Designing an antibody Fv against a Haloferula rhodanese-like protein

The binder covers a mostly helical surface on a rhodanese-like domain-containing protein from Haloferula. An acidic stretch lies on one side, near a phenylalanine and the target's C-terminal tyrosine. On the other, a helix presents arginine, methionine and tryptophan side chains.

Target sequence: MPADKLPDPASGFELSVKDVEALAPAIASGELCLVDCREQDEWDFNRITGATLVPLSSFAEAAEQVVNANKPTIVYCHHGIRSMRAASWLRSRGLEQSWSMRGGIDAWSDQIDSAVPKY

Starting antibody Fv: VH: EVQLVQSGAEVKKPGASVKVSCKASGYVFILFSMYWVRQAPGQGLEWIGEINPLNGETNFNEKFKSRATLTVDTSTSTAYLELSSLRSEDTAVYYCAREVPAQYWGQGTLVTVSS VL: DIQMTQSPSSLSASVGDRVTITCKASQNINRFLAWFQQKPGKAPKGLIRSATYLESGVPSRFSGSGSGTDFTLTISSLQPEDFATYYCQQSHRTPITFGQGTKVEIK

Predicted complex (target, then binder):
């Protein structure tokens, strides 16, 4: 699914794991940023292919590159709670095309890629 | 540096209410939940509840749900705990705490409930 | 609610001793277990998160192990500044719950 098929940001802050799976070509091409906002120890345990780690603990500083790139951005965490906050913050910084992946990497492991371990 | 600075000690009579403040600095306030925990003299730690500063949503320990109110003021980066219908067993040090990655705690606020 | 049970409730040890404190959860909490140190009159201080991850600035003599229901905090060589009460905390499910504490006294 090309990145230009994303929903209107005004319709909500979340995408399903199926929506994100369909955007894999756009993530791979760099048209769309996939951001993992978990911490380093969580990243060391598992991750979604194509993601960039931008830890919530340093998010305001480390995410400036994400804001400046001005690409559609999907943020995920473990269960989708932290990433909702991160996506909201990105929009407040002017990155209107920011979404949180509903259910996080836990839902991704369950519904998309069972090779990603749960924790 | 992350700091959580709480309001000063309080002395209350049974039946009154108390409101404890927790001013956060050194991080982006809306990115992290704020927890409230208390510790009665000589006792362990007891979780009261949490608030999501992005949307104001709360979760409570059922023990406190009917008497506790958690709020935030995002313009001042301050969280508040209000506990009503105070009893002598509510005498405790009350802490605010932020989780992730390193859990940060306020210095504590002693609330004494006595007649 | 998930009950956290620590043992022992207290212990006495000498400087240089290896100290082991256990924490048992009433149900599976995966790796959502933290250890805290509290000295009299002070707020708790985080030592370990995610069962085994040592917090920044915490001496390497502290270590954590376990997953599921059985967890251990180890102090490999007890120092005078380690006199304190230690708590485990689960964050797998609300309400967040703590162990009852283990008081470590220096002989």
């Amino acid at each position: 699914m090309p990145a230009d098929k994303l929903p209107d940001p005004a319709s909500g802050f979340e995408l399903s794991v199926k929506d994100v799976e369909a955007l894999a070509p756009a993530i791979a091409s760099g048209e769309l940023c996939l951001v993992d906002c978990r911490e380093q120890d969580e990243w060391d345990f598992n991750r979604i292919t194509g993601a960039t780690l931008v830890p919530l603990s340093s998010f305001a500083e480390a995410a400036e590159q994400v804001v400046n790139a001005n690409k559609p951005t999907i943020v995920y965490c473990h269960h989708g709670i932290r990433s909702m906050r991160a996506a909201s913050w990105l929009r407040s910084r002017g990155l209107e095309q920011s979404w949180s992946m509903r259910g996080g990497i836990d839902a991704w492991s369950d519904q998309i890629d069972s090779a990603v371990p749960k924790y | 540096e992350v700091q959580l600075v709480q309001s000063g000690a309080e002395v209350k009579k049974p039946g009154a209410s108390v409101k404890v403040s927790c001013k956060a600095s050194g991080y982006v306030f809306i990115l992290f939940s704020m927890y409230w925990v208390r510790q009665a003299p000589g006792q362990g730690l007891e979780w009261i509840g949490e608030i999501n500063p992005l949307n104001g949503e709360t979760n409570f320990n059922e023990k406190f749900k009917s008497r506790a109110t958690l709020t935030v003021d995002t313009s001042t980066s301050t969280a508040y705990l209000e506990l009503s219908s105070l009893r002598s067993e509510d005498t405790a040090v009350y802490y605010c705490a932020r989780e992730v990655p390193a859990q940060y705690w306020g210095q504590g606020t002693l609330v004494t409930v006595s007649s | 609610d998930i009950q956290m049970t620590q043992s022992p409730s207290s212990l006495s040890a000498s400087v240089g001793d290896r100290v082991t404190i256990t924490c048992k959860a009433s149900q599976n909490i995966n790796r959502f277990l933290a250890w805290f140190q509290q000295k009299p009159g002070k707020a708790p201080k985080g030592l370990i998160r995610s069962a085994t991850y040592l917090e920044s600035g915490v001496p390497s003599r502290f270590s954590g192990s376990g997953s599921g229901t059985d967890f251990t905090l180890t102090i490999s060589s007890l120092q005078p500044e380690d006199f304190a009460t230690y708590y485990c905390q689960q964050s797998h499910r609300t309400p967040i719950t703590f162990g009852q504490g283990t008081k470590v006294e220096i002989k």

Every structure and effect on binding described here is a computational prediction, and nothing is measured by experiment. Residues are numbered sequentially along each chain, and binder residues are marked heavy or light. Each round modifies the current lead, which begins as the starting design.

Problem 1. Heavy Leu31 in CDR-H1 rests on target Leu56, Phe59, Arg85 and Trp89, with a backbone hydrogen bond to Arg85. Heavy Leu54 in CDR-H2 touches target Arg85 and Ser88. What happens with heavy L31V and L54F together?

Solution. The pair is predicted to impair binding greatly and is dropped. The variant has no reliable placement on the target, so its contacts are unknown. Valine may reach too little of the hydrophobic patch, or phenylalanine may crowd the helix.

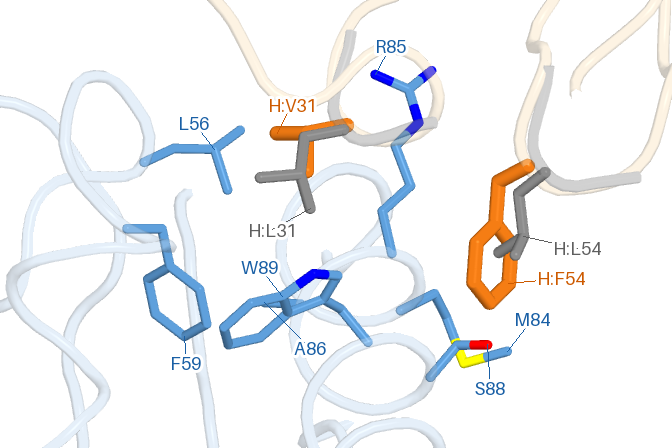
Heavy L31V and L54F are overlaid on the earlier pose near target Leu56, Phe59, Arg85 and Trp89, with old side chains gray, new ones orange and target residues blue. Each close-up shows one of several predicted models, with close polar atoms joined by dashes; only those that persist from model to model count as bonds in the text.

Problem 2. Light Arg31 in CDR-L1 makes no consistent target contact. What does light R31I do?

Solution. It is predicted to improve binding greatly, and this variant becomes the current lead. Isoleucine makes no consistent contact either, so the contacts do not explain the gain. A nonpolar residue may be a better neighbor for target Phe45.

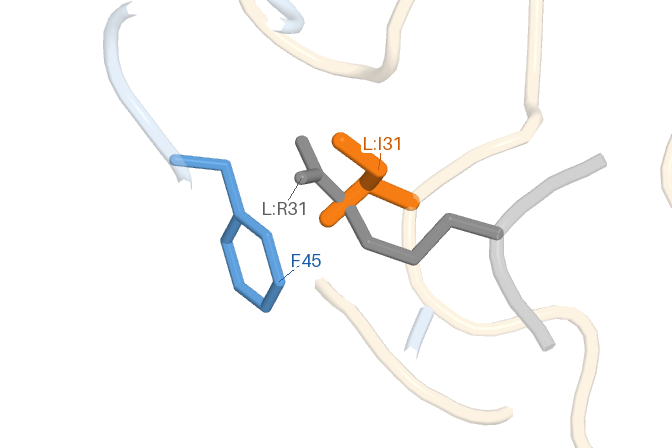
Light R31I is shown with target Phe45.

Problem 3. Light Ser50 in CDR-L2 sits against target Asp41 and hydrogen-bonds to it. How does light S50R fare?

Solution. Binding is predicted to be severely impaired, so serine stays. Arginine forms salt bridges with target Asp41 and Glu42 but approaches the positive target Arg82. Light Ile31 gains contact with target Phe45's neighbor on this surface, Tyr119, while heavy Leu54 loses target Met84. Repulsion and bulk may outweigh the new salt bridges.

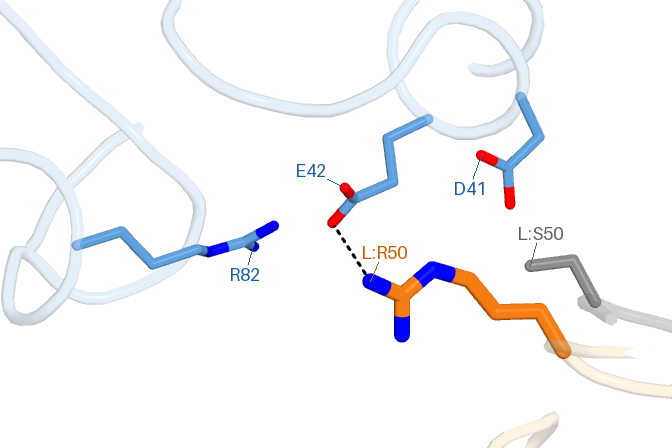
Light S50R is shown with target Asp41, Glu42 and Arg82.

Problem 4. Heavy Ser33 hydrogen-bonds to target Arg85, and light Phe32 lies against target Tyr119. What follows from heavy S33G with light F32G?

Solution. Together they are predicted to improve binding greatly, and both enter the current lead. Heavy Gly33 only grazes target Arg85, light Gly32 has no lasting contact, and light Ile31 now meets target Phe45. Removing side chains may let the loops settle closer, though neither substitution can be credited alone.

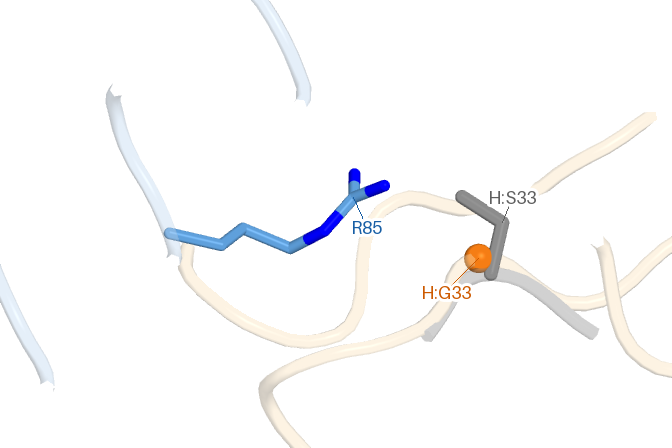
Heavy S33G is shown with target Arg85.

Problem 5. Heavy Val100 in CDR-H3 brushes target Glu39 and Leu56, while light Tyr53 rests on target Asp41. What is the effect of heavy V100L with light Y53K?

Solution. This round is predicted to impair binding sharply, and neither substitution is kept. The leucine contacts target Arg82, and the lysine touches target Asp41 without forming a salt bridge. Light Ile31 loses target Phe45, and light Arg49 loses its packing against Asp41. Either substitution could be disturbing the light chain's fit.

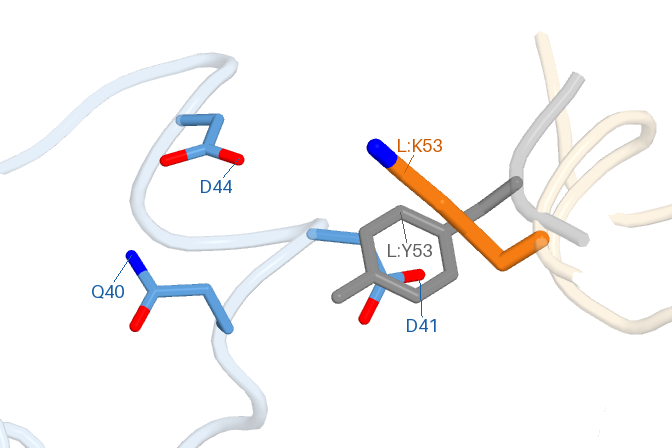
Light Y53K is shown with target Gln40, Asp41 and Asp44.

Problem 6. Heavy Leu31 contacts target Leu56, Phe59, Arg85 and Trp89 and has its backbone hydrogen bond to Arg85. What does heavy L31Q do?

Solution. Glutamine is predicted to impair binding greatly, so leucine remains. No dependable bound arrangement emerges. This largely nonpolar patch probably suits leucine's shape and hydrophobicity, which would also fit the valine result in round 1.

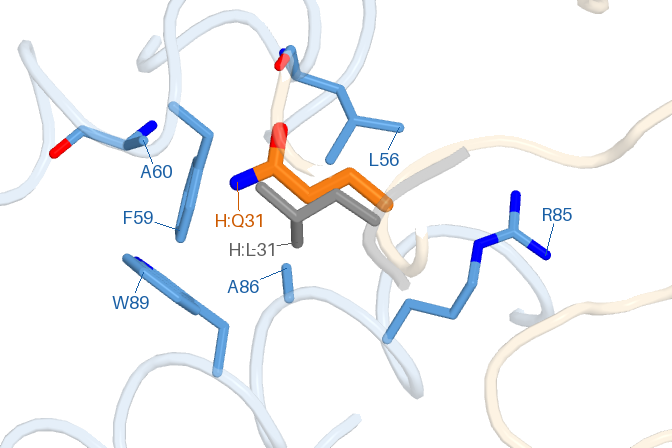
Heavy L31Q is overlaid on the earlier pose beside target Leu56, Phe59, Arg85 and Trp89.

Problem 7. Heavy Pro101 in CDR-H3 lies against target Glu39 and Ser57. How does heavy P101H compare?

Solution. It is predicted to impair binding and is set aside. Histidine makes only glancing contact with target Asp41 and Glu42, and heavy Glu99 loses its salt bridge to target Arg85. Proline's rigid ring may hold the loop in a shape that supports that bridge.

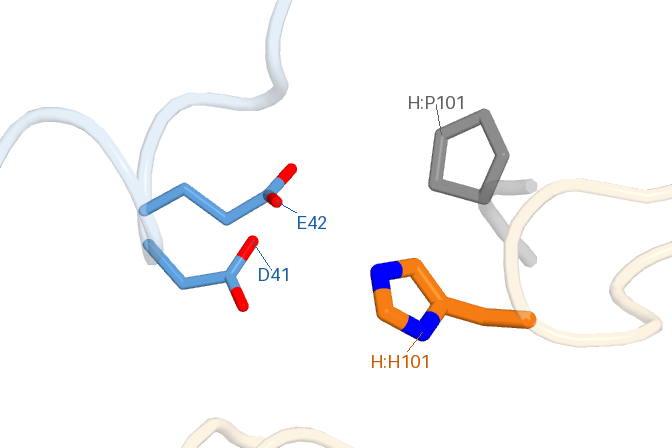
Heavy P101H is shown near target Asp41 and Glu42, with the old binder overlaid on the new pose.

Problem 8. Heavy Gly33 just grazes target Arg85. What happens with heavy G33N?

Solution. The current lead keeps glycine, as asparagine is predicted to impair binding severely. The variant cannot be placed with confidence, leaving no contacts to interpret. Space beside target Arg85 may be tight, or the loop may need glycine's flexibility.

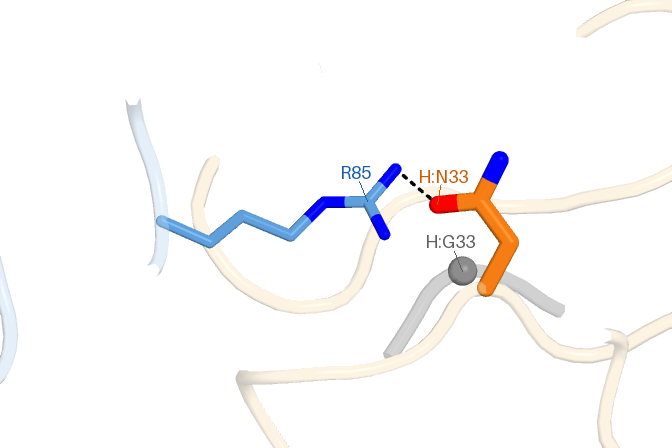
Heavy G33N is shown with target Arg85.

Problem 9. Light Asn30 hydrogen-bonds to the backbone of target Lys118 and touches target Tyr119. What does light N30I do?

Solution. The substitution is predicted to improve binding and joins the current lead. Isoleucine gives up the hydrogen bond but stays against Tyr119. Heavy Ile30 gains target Trp89, while heavy Leu31 loses target Leu56 and heavy Pro101 loses target Ser57. Nonpolar contact with the tyrosine ring may be worth more than a hydrogen bond that water can replace.

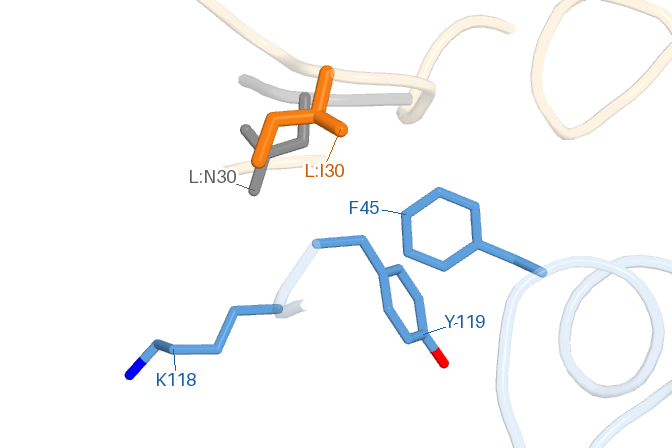
Light N30I is shown with target Phe45, Lys118 and Tyr119.

Problem 10. Heavy Leu54 spans target Met84, Arg85 and Ser88, and light Ile30 touches target Tyr119. What comes of heavy L54I with light I30V?

Solution. The pair is predicted to leave binding about unchanged, and the current lead stands. Heavy Ile54 retains only target Arg85, and heavy Ile30 loses target Trp89. Light Val30 meets target Phe45 and Tyr119, and light His92 also reaches Tyr119. Gains on the light chain may offset losses on the heavy.

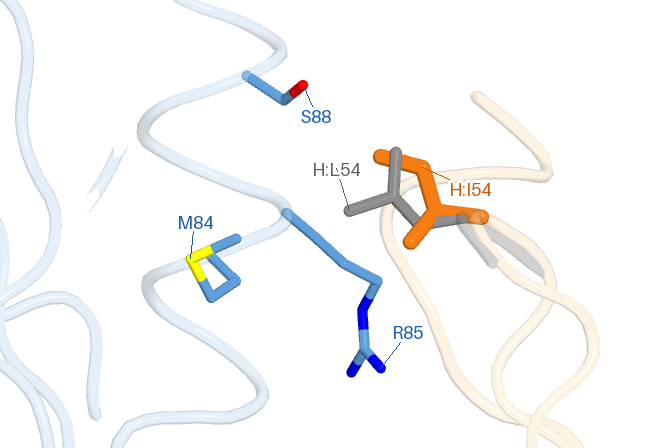
Heavy L54I is shown with target Met84, Arg85 and Ser88.

Problem 11. Heavy Gly33 scarcely reaches target Arg85, and light Ile30 rests on target Tyr119. How does heavy G33L fare alongside light I30V?

Solution. Binding is predicted to be impaired, and both are dropped. Heavy Leu33 presses against target Arg85, and light Val30 again meets target Phe45 and Tyr119. Heavy Leu31 regains target Leu56, but heavy Asn52 loses its hydrogen bond to Arg85, heavy Ile30 loses target Trp89, and heavy Leu54 loses target Met84. Since the valine is tolerated in round 10, crowding by the new leucine is the likelier cause, though it is not tested alone.

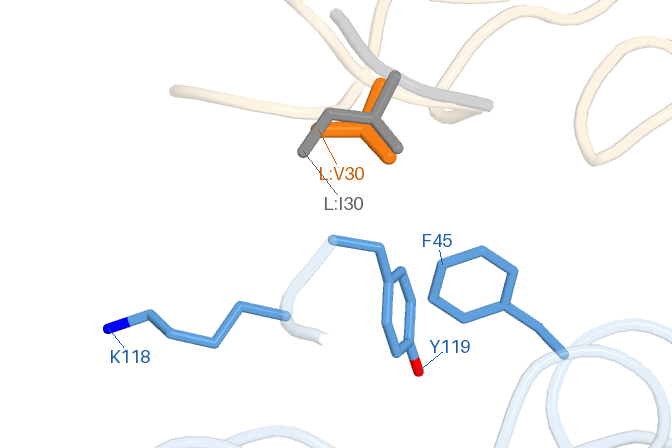
Light I30V is shown with target Phe45, Lys118 and Tyr119.

Problem 12. Light Tyr53 in CDR-L2 covers target Gln40 and Asp41. What is the effect of light Y53L?

Solution. Leucine is predicted to impair binding greatly, so tyrosine stays. The new side chain touches only Asp41, although light Ile30 gains target Phe45. A broad ring with a hydroxyl group may suit this polar surface better than leucine or the lysine of round 5.

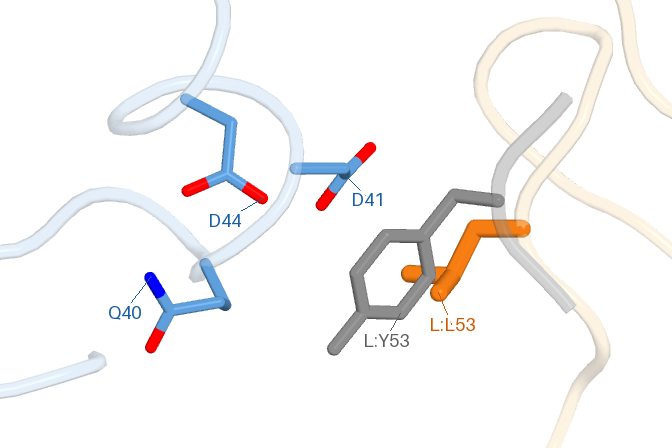
Light Y53L is shown with target Gln40, Asp41 and Asp44.

Problem 13. Light Ile30 contacts target Tyr119, and light Ile31 contacts target Phe45 and Tyr119. What do light I30Q and I31W do together?

Solution. They are predicted to impair binding and are not carried forward. Both positions keep their partners, and tryptophan adds packing and a hydrogen bond with target Asp41. Light Tyr53 trades target Gln40 for a hydrogen bond to target Asp44, and heavy Leu31 regains target Leu56. However, light Arg49 loses its packing against Asp41, and heavy Val100 loses target Glu39. The large ring may displace its neighbors, or glutamine may undo the benefit of a nonpolar light residue 30.

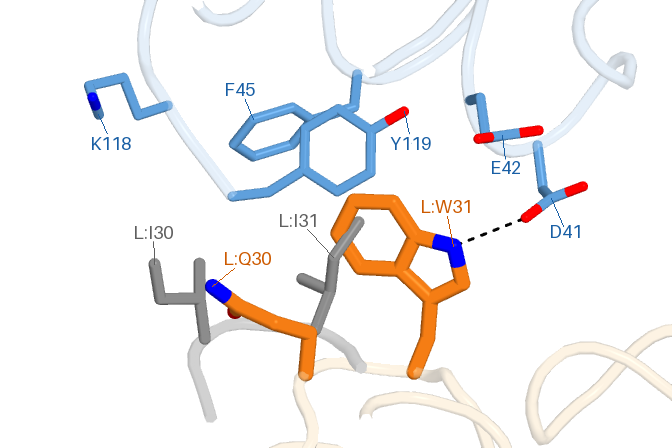
Light I31W and I30Q are shown with target Asp41, Phe45 and Tyr119.

Problem 14. Light Ser50 still touches and hydrogen-bonds to target Asp41, but the current lead has changed since round 3. What does light S50R do in this setting?

Solution. It is again predicted to impair binding, by a smaller margin, and serine is retained. Arginine forms salt bridges to target Asp41 and Glu42 and reaches target Tyr119. Light Tyr53 shifts from target Gln40 to Asp44, and heavy Leu31 regains target Leu56. As before, the arginine lies near target Arg82, which supports repulsion as an explanation.

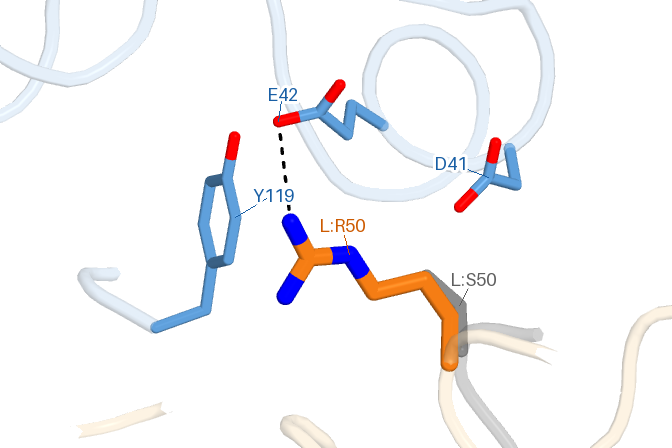
Light S50R is shown with target Asp41, Glu42 and Tyr119.

Problem 15. Heavy Leu54 lies across target Met84, Arg85 and Ser88, while heavy Arg98 skims target Ser57. What follows from heavy L54M with R98K?

Solution. The combination is predicted to impair binding, leaving the current lead in place. Methionine keeps Arg85 and Ser88 but misses Met84, lysine has no consistent target contact, and heavy Ile30 loses target Trp89. Thinner packing along the helix may be responsible, but the two substitutions cannot be separated.

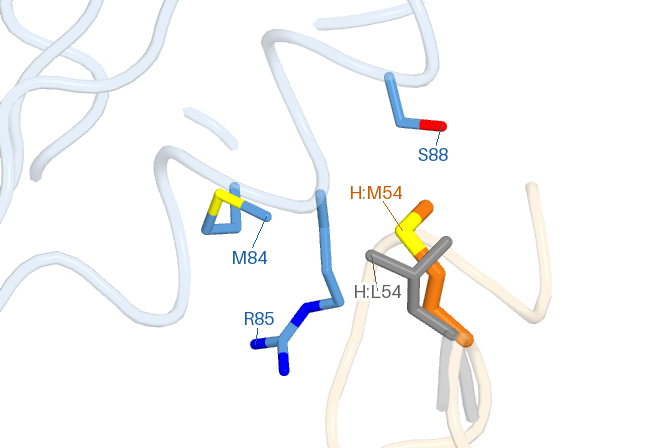
Heavy L54M is shown with target Met84, Arg85 and Ser88.

Problem 16. Heavy Ile30 in CDR-H1 leans on target Trp89. What does heavy I30V do?

Solution. Predicted binding is essentially unchanged, and isoleucine stays. Valine loses Trp89 and only brushes target Arg85, suggesting that this particular tryptophan contact contributes little.

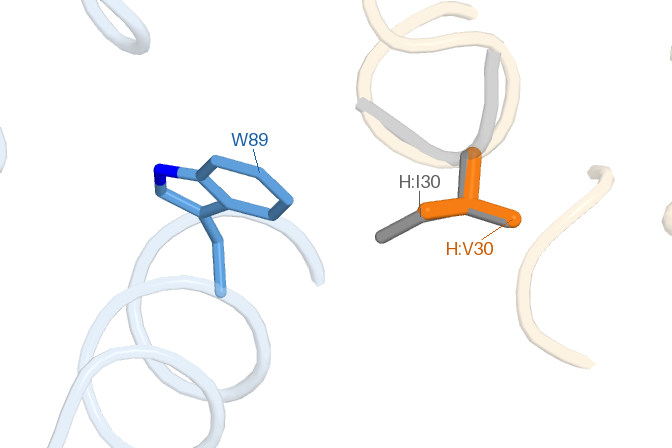
Heavy I30V is shown with target Trp89.

The best design overall comes from round 9 and carries heavy S33G with light N30I, R31I and F32G. Together these are predicted to improve binding greatly over the start, and the interface is modelled with confidence.

Final sequence: VH: EVQLVQSGAEVKKPGASVKVSCKASGYVFILFGMYWVRQAPGQGLEWIGEINPLNGETNFNEKFKSRATLTVDTSTSTAYLELSSLRSEDTAVYYCAREVPAQYWGQGTLVTVSS VL: DIQMTQSPSSLSASVGDRVTITCKASQNIIIGLAWFQQKPGKAPKGLIRSATYLESGVPSRFSGSGSGTDFTLTISSLQPEDFATYYCQQSHRTPITFGQGTKVEIK

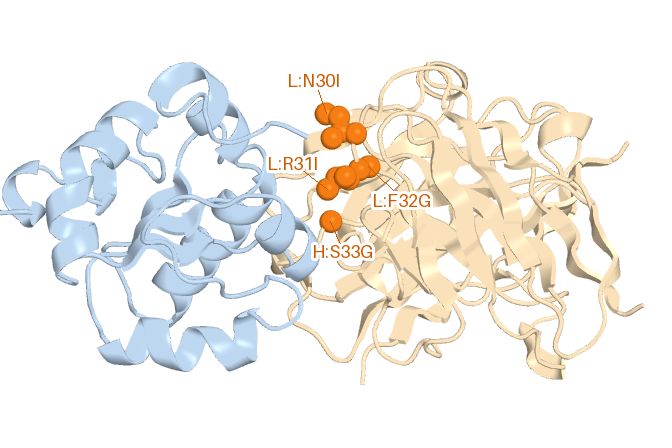
The final complex shows the target in pale blue and the binder in pale orange, with side chains that differ from the start as orange spheres.

On the helix bearing target Arg85 and Trp89, the predictions favor leucine at heavy 31 and a branched aliphatic residue at heavy 54. Arg85 takes hydrogen bonds from heavy Asn52 and the heavy Leu31 backbone, plus a salt bridge from heavy Glu99. Glycine at heavy 33 and proline at heavy 101 appear to support this arrangement, while heavy Phe32 and Val100 cover target Leu56 and its neighbors.

Around target Phe45 and Tyr119, the predictions favor medium-sized nonpolar side chains at light 30 and 31, accompanied in the best design by glycine at light 32. Target Asp41 is best served by a salt bridge from light Arg49, a hydrogen bond from the small light Ser50, and the ring of light Tyr53.

The predictions disfavor glutamine at heavy 31, larger side chains at heavy 33, histidine at heavy 101, arginine at light 50 and loss of the tyrosine at light 53. On this surface, an added salt bridge or hydrogen bond appears to matter less than a side chain that fits without disturbing its neighbors.